# Fitting a minibinder to a ketosynthase surface

A protein surface made of β-strand and neighbouring helices poses a double chemical problem. Its exposed backbone needs hydrogen-bond partners, while its side chains, some greasy and some charged, need neighbours of suitable size and polarity. Here the surface belongs to a ketosynthase family 3 (KS3) domain-containing protein from *Desulfomarina profundi*, and its partner is a 67-residue minibinder.

Target sequence: MMIRAMELAMGEGGLVAGDIDYVNAHATGTEQGDIAEAAAISTAVDRAIPVSSLKGHLGHTLGAAGALELIVLLEMLERQEIIPTRNLGSIDPRCAVVDLVGEKRVANLETVLKNNFALGGVNTSLAIRRRTL

Starting binder: QNQYEFYFKSGFSFPKNMSKKKQKKIKKILKKIKEVVNELKKKPKGRDKPIKELAKLFVELDELLAA

Computed backbone of the complex, before any changes:
């Protein structure tokens, strides 16, 4: 279940919902999947957190999407910028429970989630926190 | 100089029509991802190689799930 994967990843790191600054979503524009994921994110993080998906950008790169998602997410943490969902049009009100980022945004990013919620019943979440040295 | 902490969890409930061979491949990749994440927890330096491995594993997972 999507909520459980996110909660367990946060718990593994001793993180609470308030620690999460941004979620890199799995959803790529399917109506039902996007609504379900938005609801799950809102439940797990308990607020209108910034969310975007990189799959619209990465479809142009012909199959390297998984590797690029992780690398780009680390670049977001390095640059303190959120890369937006490409071609984000009218936002379905049922997805508005999260803050869908449609334009590049400067943000304070310390802790983020990367979700993979596949139709085959595989749900993963990776929590990434910047280390303070 | 990119110093990050990683924490990973997965859950799965495979559909009845997914072959046992594909299920085993997915479980194996998920186990490898967890192992790489655990390796990253133990190493403050030299993390570029494990991060690249983690990225490759997410590619493999995405390809299996898309098929």

The binder's N-terminal strand pairs with the target's backbone from Gly121 to Arg131, and its helices meet the surface alongside. All structures and outcomes are computed rather than measured, with each mutation's effect inferred from how a structure prediction model rates the interface. Each variant is built from, and compared with, the best design so far, called the working design.

## 1. Position 9

Alanine in place of the binder's Lys9 is predicted to strengthen binding. This strand position gives up a salt bridge to target Glu12 but keeps its contacts with target Leu8 and Ala9 and its backbone bond to Ser125. A methyl group may fit against the target helix more easily than a long, charged chain. The mutation is kept.

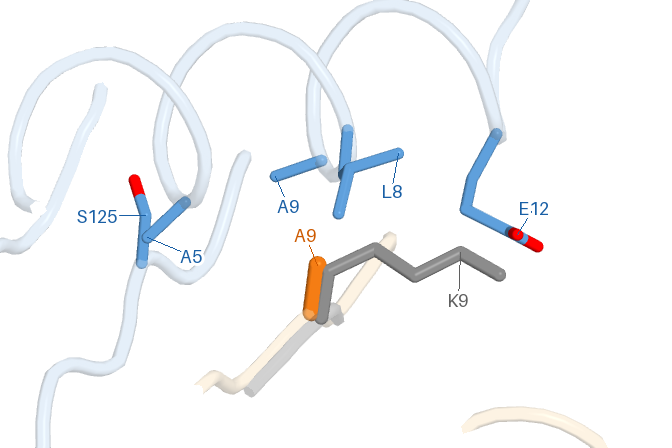
Alanine (orange) in place of Lys9 (gray), with target Leu8, Ala9, Glu12 and Ser125 in blue. These views use one predicted model apiece and draw its polar contacts as dashes; the discussion ignores those that don't recur across predictions.

## 2. Positions 4, 6 and 7

With leucine in place of Tyr4, aspartate in place of Phe6 and threonine in place of Tyr7, predicted affinity falls sharply. The original strand residues cover target Leu74, Leu77, Leu126, Ala127 and Ile128, among others. The variant cannot be placed reliably and is discarded. Introducing charge among nonpolar groups is a plausible cause, though not an isolated one.

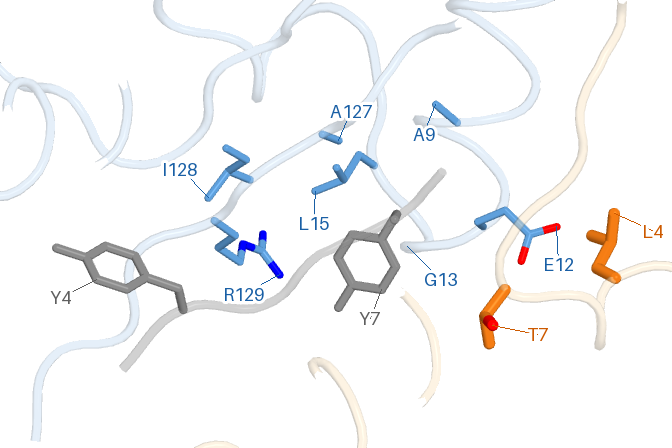
Leucine in place of Tyr4 and threonine in place of Tyr7, overlaid on the earlier pose near target Glu12, Ala127 and Ile128.

## 3. Positions 6 and 51

Glutamine in place of Phe6 and alanine in place of Ile51 are predicted to weaken binding greatly. Both original residues touch target Leu74, one from the strand and one from the second helix, and Phe6 also meets Leu126 and Ile128. No dependable complex emerges, perhaps because both mutations remove hydrophobic cover. Neither is kept.

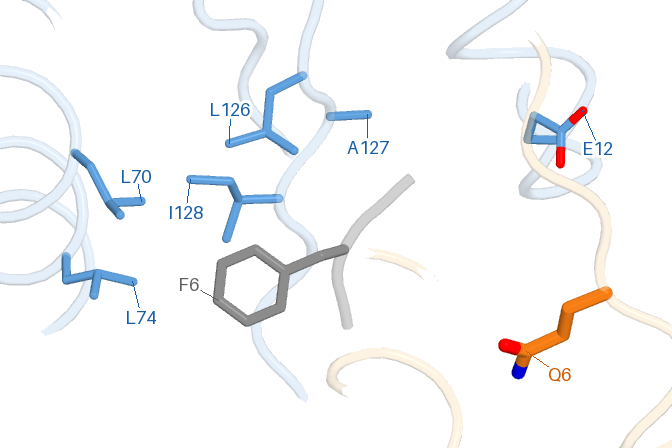
Glutamine in place of Phe6, superimposed on the earlier pose beside target Leu74, Leu126 and Ile128.

## 4. Positions 5, 7, 11 and 15

This variant has tyrosine in place of Glu5, leucine in place of Tyr7, serine in place of Gly11 and histidine in place of Pro15. Predicted affinity decreases steeply, so it is dropped. Leu7 reaches target Leu15, Ser11 meets Arg4 and Ala5, and His15 bonds to the Gly120 backbone. Position 5, however, loses its salt bridge to target Arg131, which may be part of what outweighs those gains.

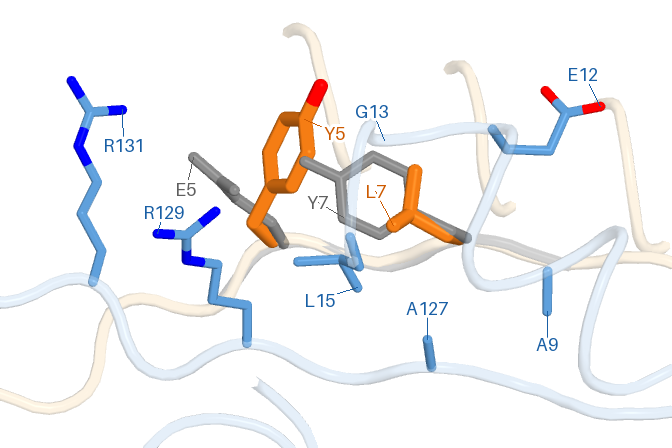
Leucine in place of Tyr7 and tyrosine in place of Glu5, with target Leu15, Arg129 and Arg131.

## 5. Positions 2, 3 and 13

Histidine in place of Asn2, tyrosine in place of Gln3 and histidine in place of Ser13 together increase predicted affinity. His2 hydrogen-bonds to target Arg130 instead of Glu78, Tyr3 adds packing against Arg131, and His13, in the loop, reaches Met1. Larger rings may secure both ends of the paired strand. All three join the working design.

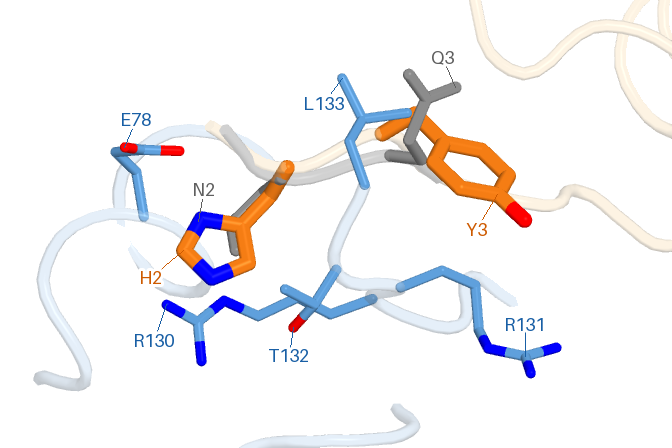
Histidine in place of Asn2 and tyrosine in place of Gln3, near target Glu78 and Arg130 to Leu133.

## 6. Positions 14, 51 and 54

Methionine in place of each of Phe14, Ile51 and Leu54 is predicted to weaken binding. Loop position 14 loses its hold on target Val122. In the second helix, Met54 only grazes target Leu70, and position 51 remains marginal. Flexible methionine may fill these spaces less well than ringed or branched side chains. The working design stands.

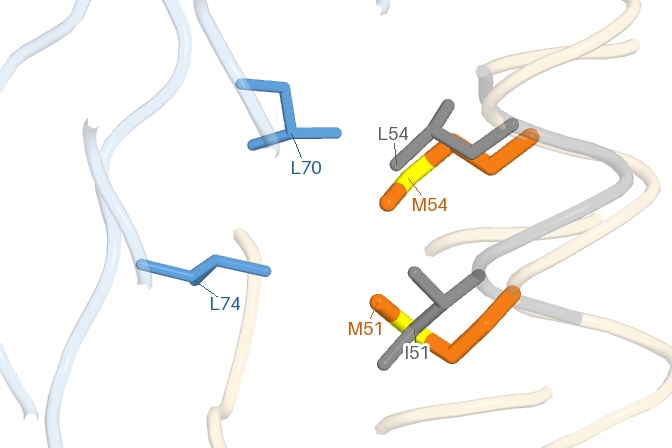
Methionine in place of Ile51 and Leu54, opposite target Leu70 and Leu74.

## 7. Position 11

Aspartate in place of Gly11 leaves predicted affinity about the same. The strand keeps its backbone bond to target Asn123, while the new side chain meets Ala5 and forms a salt bridge with Arg4. The cost of stripping water from the charges may offset their attraction. The variant is set aside.

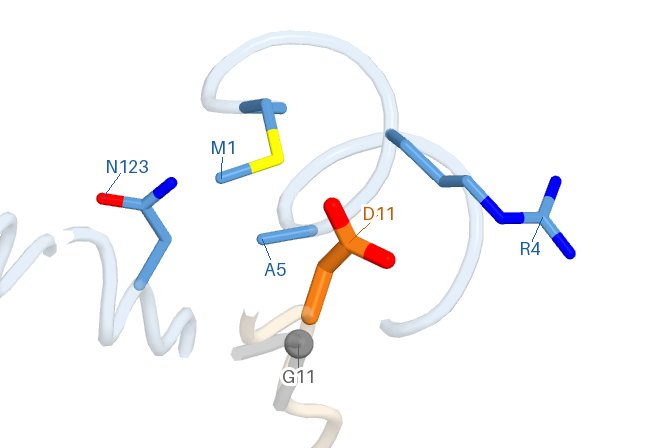
Aspartate in place of Gly11, among target Met1, Arg4, Ala5 and Asn123.

## 8. Positions 8, 34 and 65

Tyrosine in place of Phe8, phenylalanine in place of Lys34 and methionine in place of Leu65 bring a large decrease in predicted affinity. Beforehand, Phe8 lies on target Thr124 and Leu126, Lys34 pairs with Glu12, and Leu65 covers Ala118 and Val122. A hydroxyl may be hard to bury at position 8, but the variant's placement is too uncertain to tell. It is rejected.

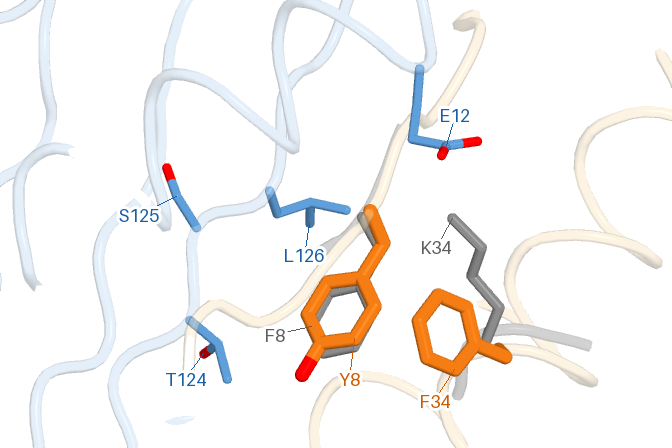
Tyrosine in place of Phe8 and phenylalanine in place of Lys34, with target Glu12, Thr124 and Leu126.

## 9. Positions 1 and 58

With histidine in place of Gln1 and leucine in place of Phe58, predicted affinity decreases. Position 1 retains its backbone bond to target Leu133. Phe58, in the second helix, spans target Gly66, Ala67, Leu70 and Leu126, whereas leucine makes only glancing contacts. Its shorter reach is the likelier cause, and neither mutation is retained.

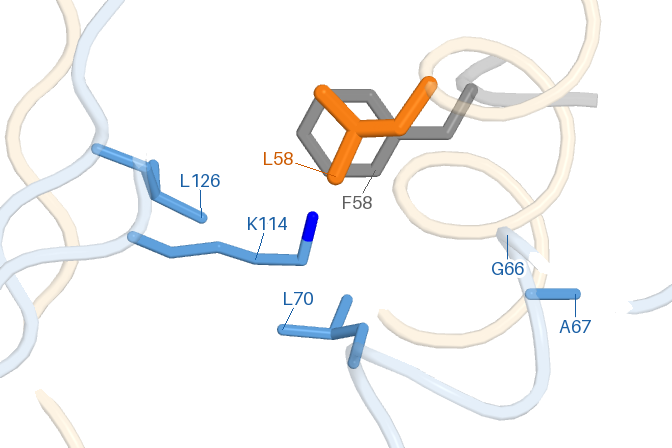
Leucine in place of Phe58, facing target Gly66, Ala67, Leu70 and Leu126.

## 10. Positions 11 and 12

Aspartate in place of Gly11, now with leucine in place of Phe12, is predicted to strengthen binding. Asp11 touches target Arg4 and Ala5 and bonds to the Met1 backbone. Leu12 keeps the contact with target Val122, where binder Ile26 takes over from Leu30. Since aspartate alone makes little difference, the gain probably comes from leucine or the combination. Both are carried forward.

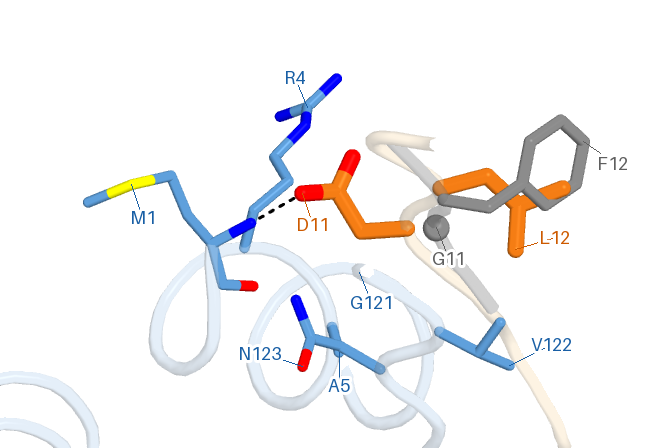
Aspartate in place of Gly11 and leucine in place of Phe12, near target Met1, Arg4 and Val122.

## 11. Positions 2 and 15

Tyrosine in place of His2 and leucine in place of Pro15 hardly alter predicted affinity. Position 2 loses its hydrogen bond to target Arg130, while loop position 15 gains a backbone bond to Gly120. These effects may cancel, or both may be small. The working design is unchanged.

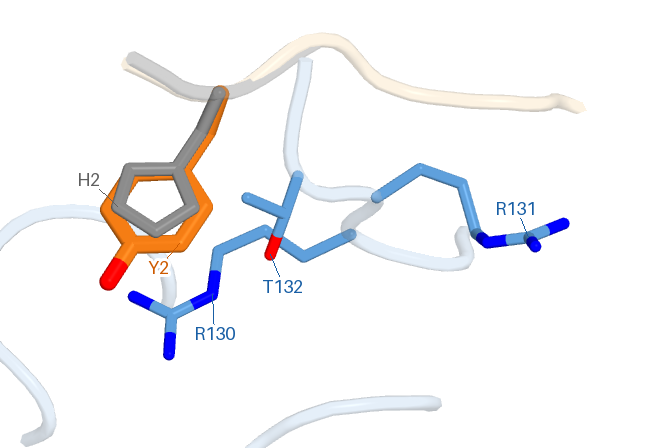
Tyrosine in place of His2, beside target Arg130, Arg131 and Thr132.

## 12. Positions 7, 10, 44 and 47

Here alanine stands in place of both Tyr7 and Ser10, glutamate in place of Pro44 and glutamine in place of Arg47. Predicted affinity increases, and all four are adopted. Ala7 packs less widely than tyrosine but still touches target Glu12 and bonds to the Ala127 backbone. Glu44, in a loop, newly reaches target Leu133, while positions 10 and 47 still make little or no contact. A smaller residue 7 may let the strand settle, although no single mutation can be credited.

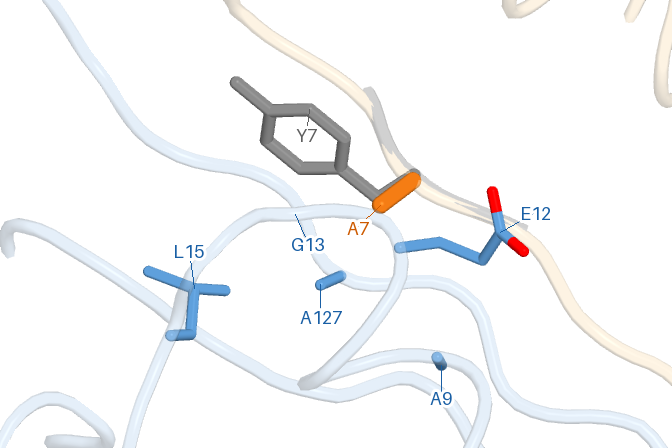
Alanine in place of Tyr7, with target Glu12, Gly13 and Ala127.

## 13. Positions 4 and 5

Valine in place of Tyr4 and tryptophan in place of Glu5 are predicted to weaken binding. Valine still meets target Leu74 and Ile128 but loses Leu77, Arg130 and the hydrogen bond to Glu78. Tryptophan spreads onto target Gly13 and Leu15 while forfeiting the Arg131 salt bridge. The added bulk apparently fails to repay these losses, and the variant is dropped.

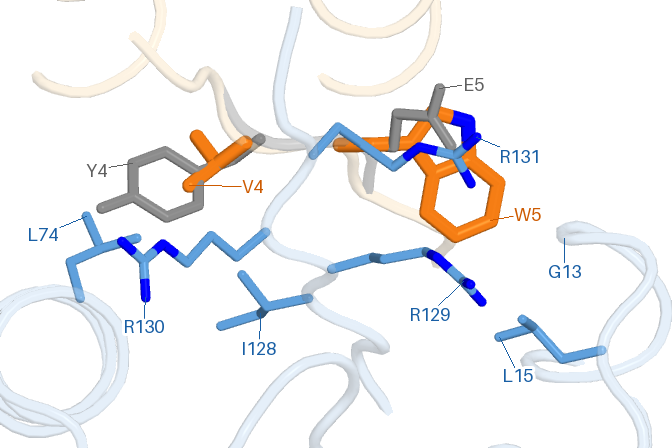
Valine in place of Tyr4 and tryptophan in place of Glu5, near target Leu15, Leu74, Ile128 and Arg131.

## 14. Position 58

With tyrosine in place of Phe58, predicted affinity holds roughly steady. The ring still covers target Gly66, Ala67 and Leu126, trading Leu70 for Lys114. This suggests that the shared aromatic shape matters more than the hydroxyl. Phenylalanine stays.

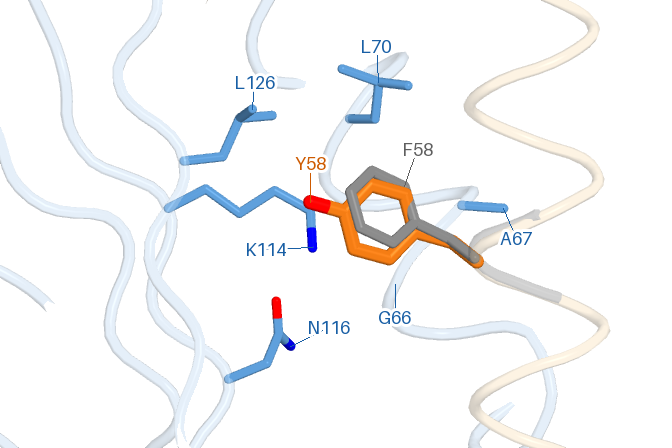
Tyrosine in place of Phe58, among target Gly66, Ala67, Lys114 and Leu126.

## 15. Position 3

Phenylalanine in place of Tyr3 has no appreciable effect on predicted binding. Either ring lies against target Arg131 and Leu133, and the backbone bond persists, so the hydroxyl appears dispensable. The working design keeps tyrosine.

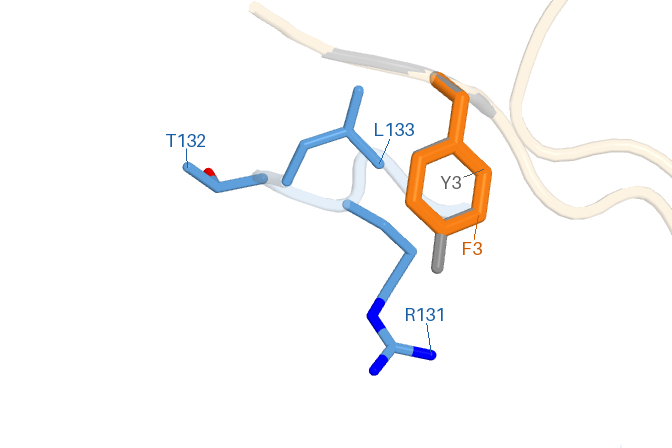
Phenylalanine in place of Tyr3, alongside target Arg131, Thr132 and Leu133.

## 16. Positions 5, 8, 26 and 63

Aspartate in place of each of Glu5, Phe8 and Glu63, with lysine in place of Ile26, is predicted to weaken binding severely. Asp5 preserves the salt bridge to target Arg131, and position 63 remains peripheral. Asp8, however, loses target Thr124 and sets a charge against Leu126, while Lys26, in the first helix, only brushes Val122. Charge at these nonpolar contacts is the probable fault. The variant is discarded.

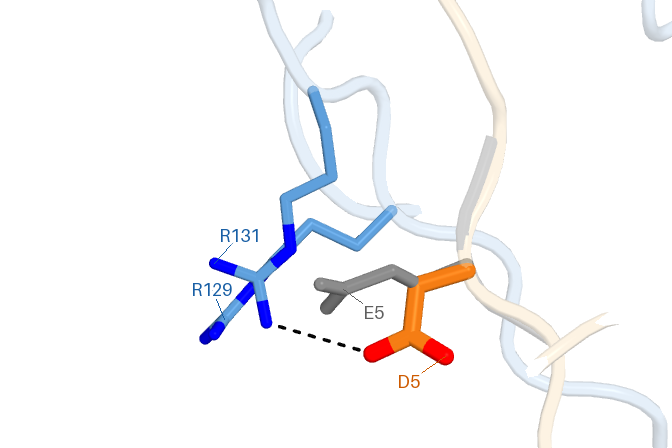
Aspartate in place of Glu5, with target Arg129 and Arg131.

## 17. Position 34

Glutamate in place of Lys34 leaves predicted affinity essentially unchanged. The first helix loses its salt bridge to target Glu12, while binder Asp11 gains one to target Arg4. Either the original pair contributes little or shifts elsewhere compensate. Lysine is retained.

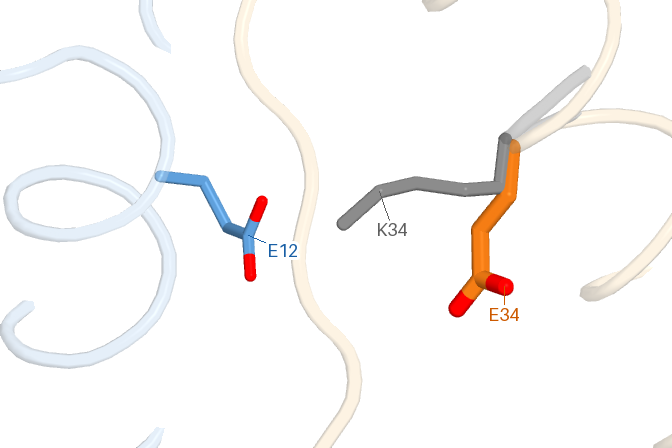
Glutamate in place of Lys34, near target Glu12.

## 18. Positions 7, 8, 11 and 58

With leucine in place of Ala7, tyrosine in place of Phe8, glutamate in place of Asp11 and valine in place of Phe58, predicted affinity drops greatly. Leu7 adds packing on target Gly13, Leu15 and Ala127, and positions 8 and 11 keep their partners. Val58 retains only target Gly66, losing Ala67, Leu70 and Leu126. That loss echoes variant 9, although crowding along the strand may also contribute. None is kept.

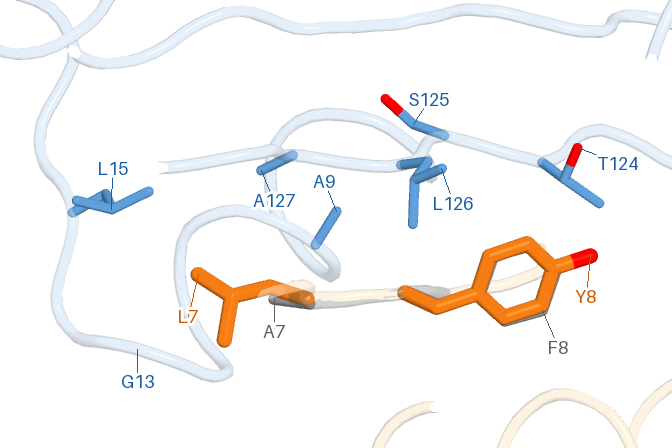
Leucine in place of Ala7 and tyrosine in place of Phe8, near target Gly13, Leu15, Thr124 and Leu126.

## What the target asks of a binder

Variant 12 is the best design overall, with predicted binding far stronger than at the start. It also carries the mutations of variants 1, 5 and 10.

Final binder: QHYYEFAFAADLHFPKNMSKKKQKKIKKILKKIKEVVNELKKKEKGQDKPIKELAKLFVELDELLAA

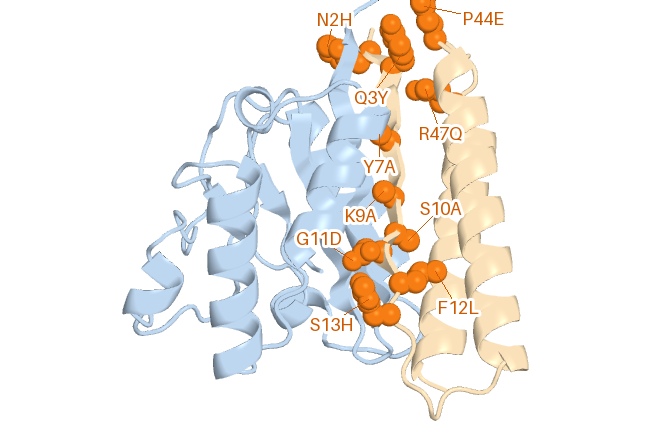
The final complex, with the target pale blue, the binder pale orange and side chains that differ from the start as orange spheres.

The predictions favor a strand that pairs with the target's backbone and presents two different faces. On one, Tyr4, Phe6 and Phe8 cover the largely nonpolar surface around target Leu74, Leu126 and Ile128, and Leu12 meets Val122. On the other, facing the target's N-terminal helix, small side chains suit position 9 and probably position 7. An acidic residue 5 complements target Arg131, and rings at positions 2, 3 and 13 help as a group. Beyond the strand, the models prefer an aromatic residue 58 and hydrophobic support from Phe14, Ile26 and Leu54.

The changes to avoid, judging mostly from combined mutations, are polar or charged groups at positions 6 and 8, smaller side chains at 4 and 58, and bulky aromatics at 5. Salt bridges to target Glu12 appear dispensable, and an added contact does not by itself raise predicted affinity.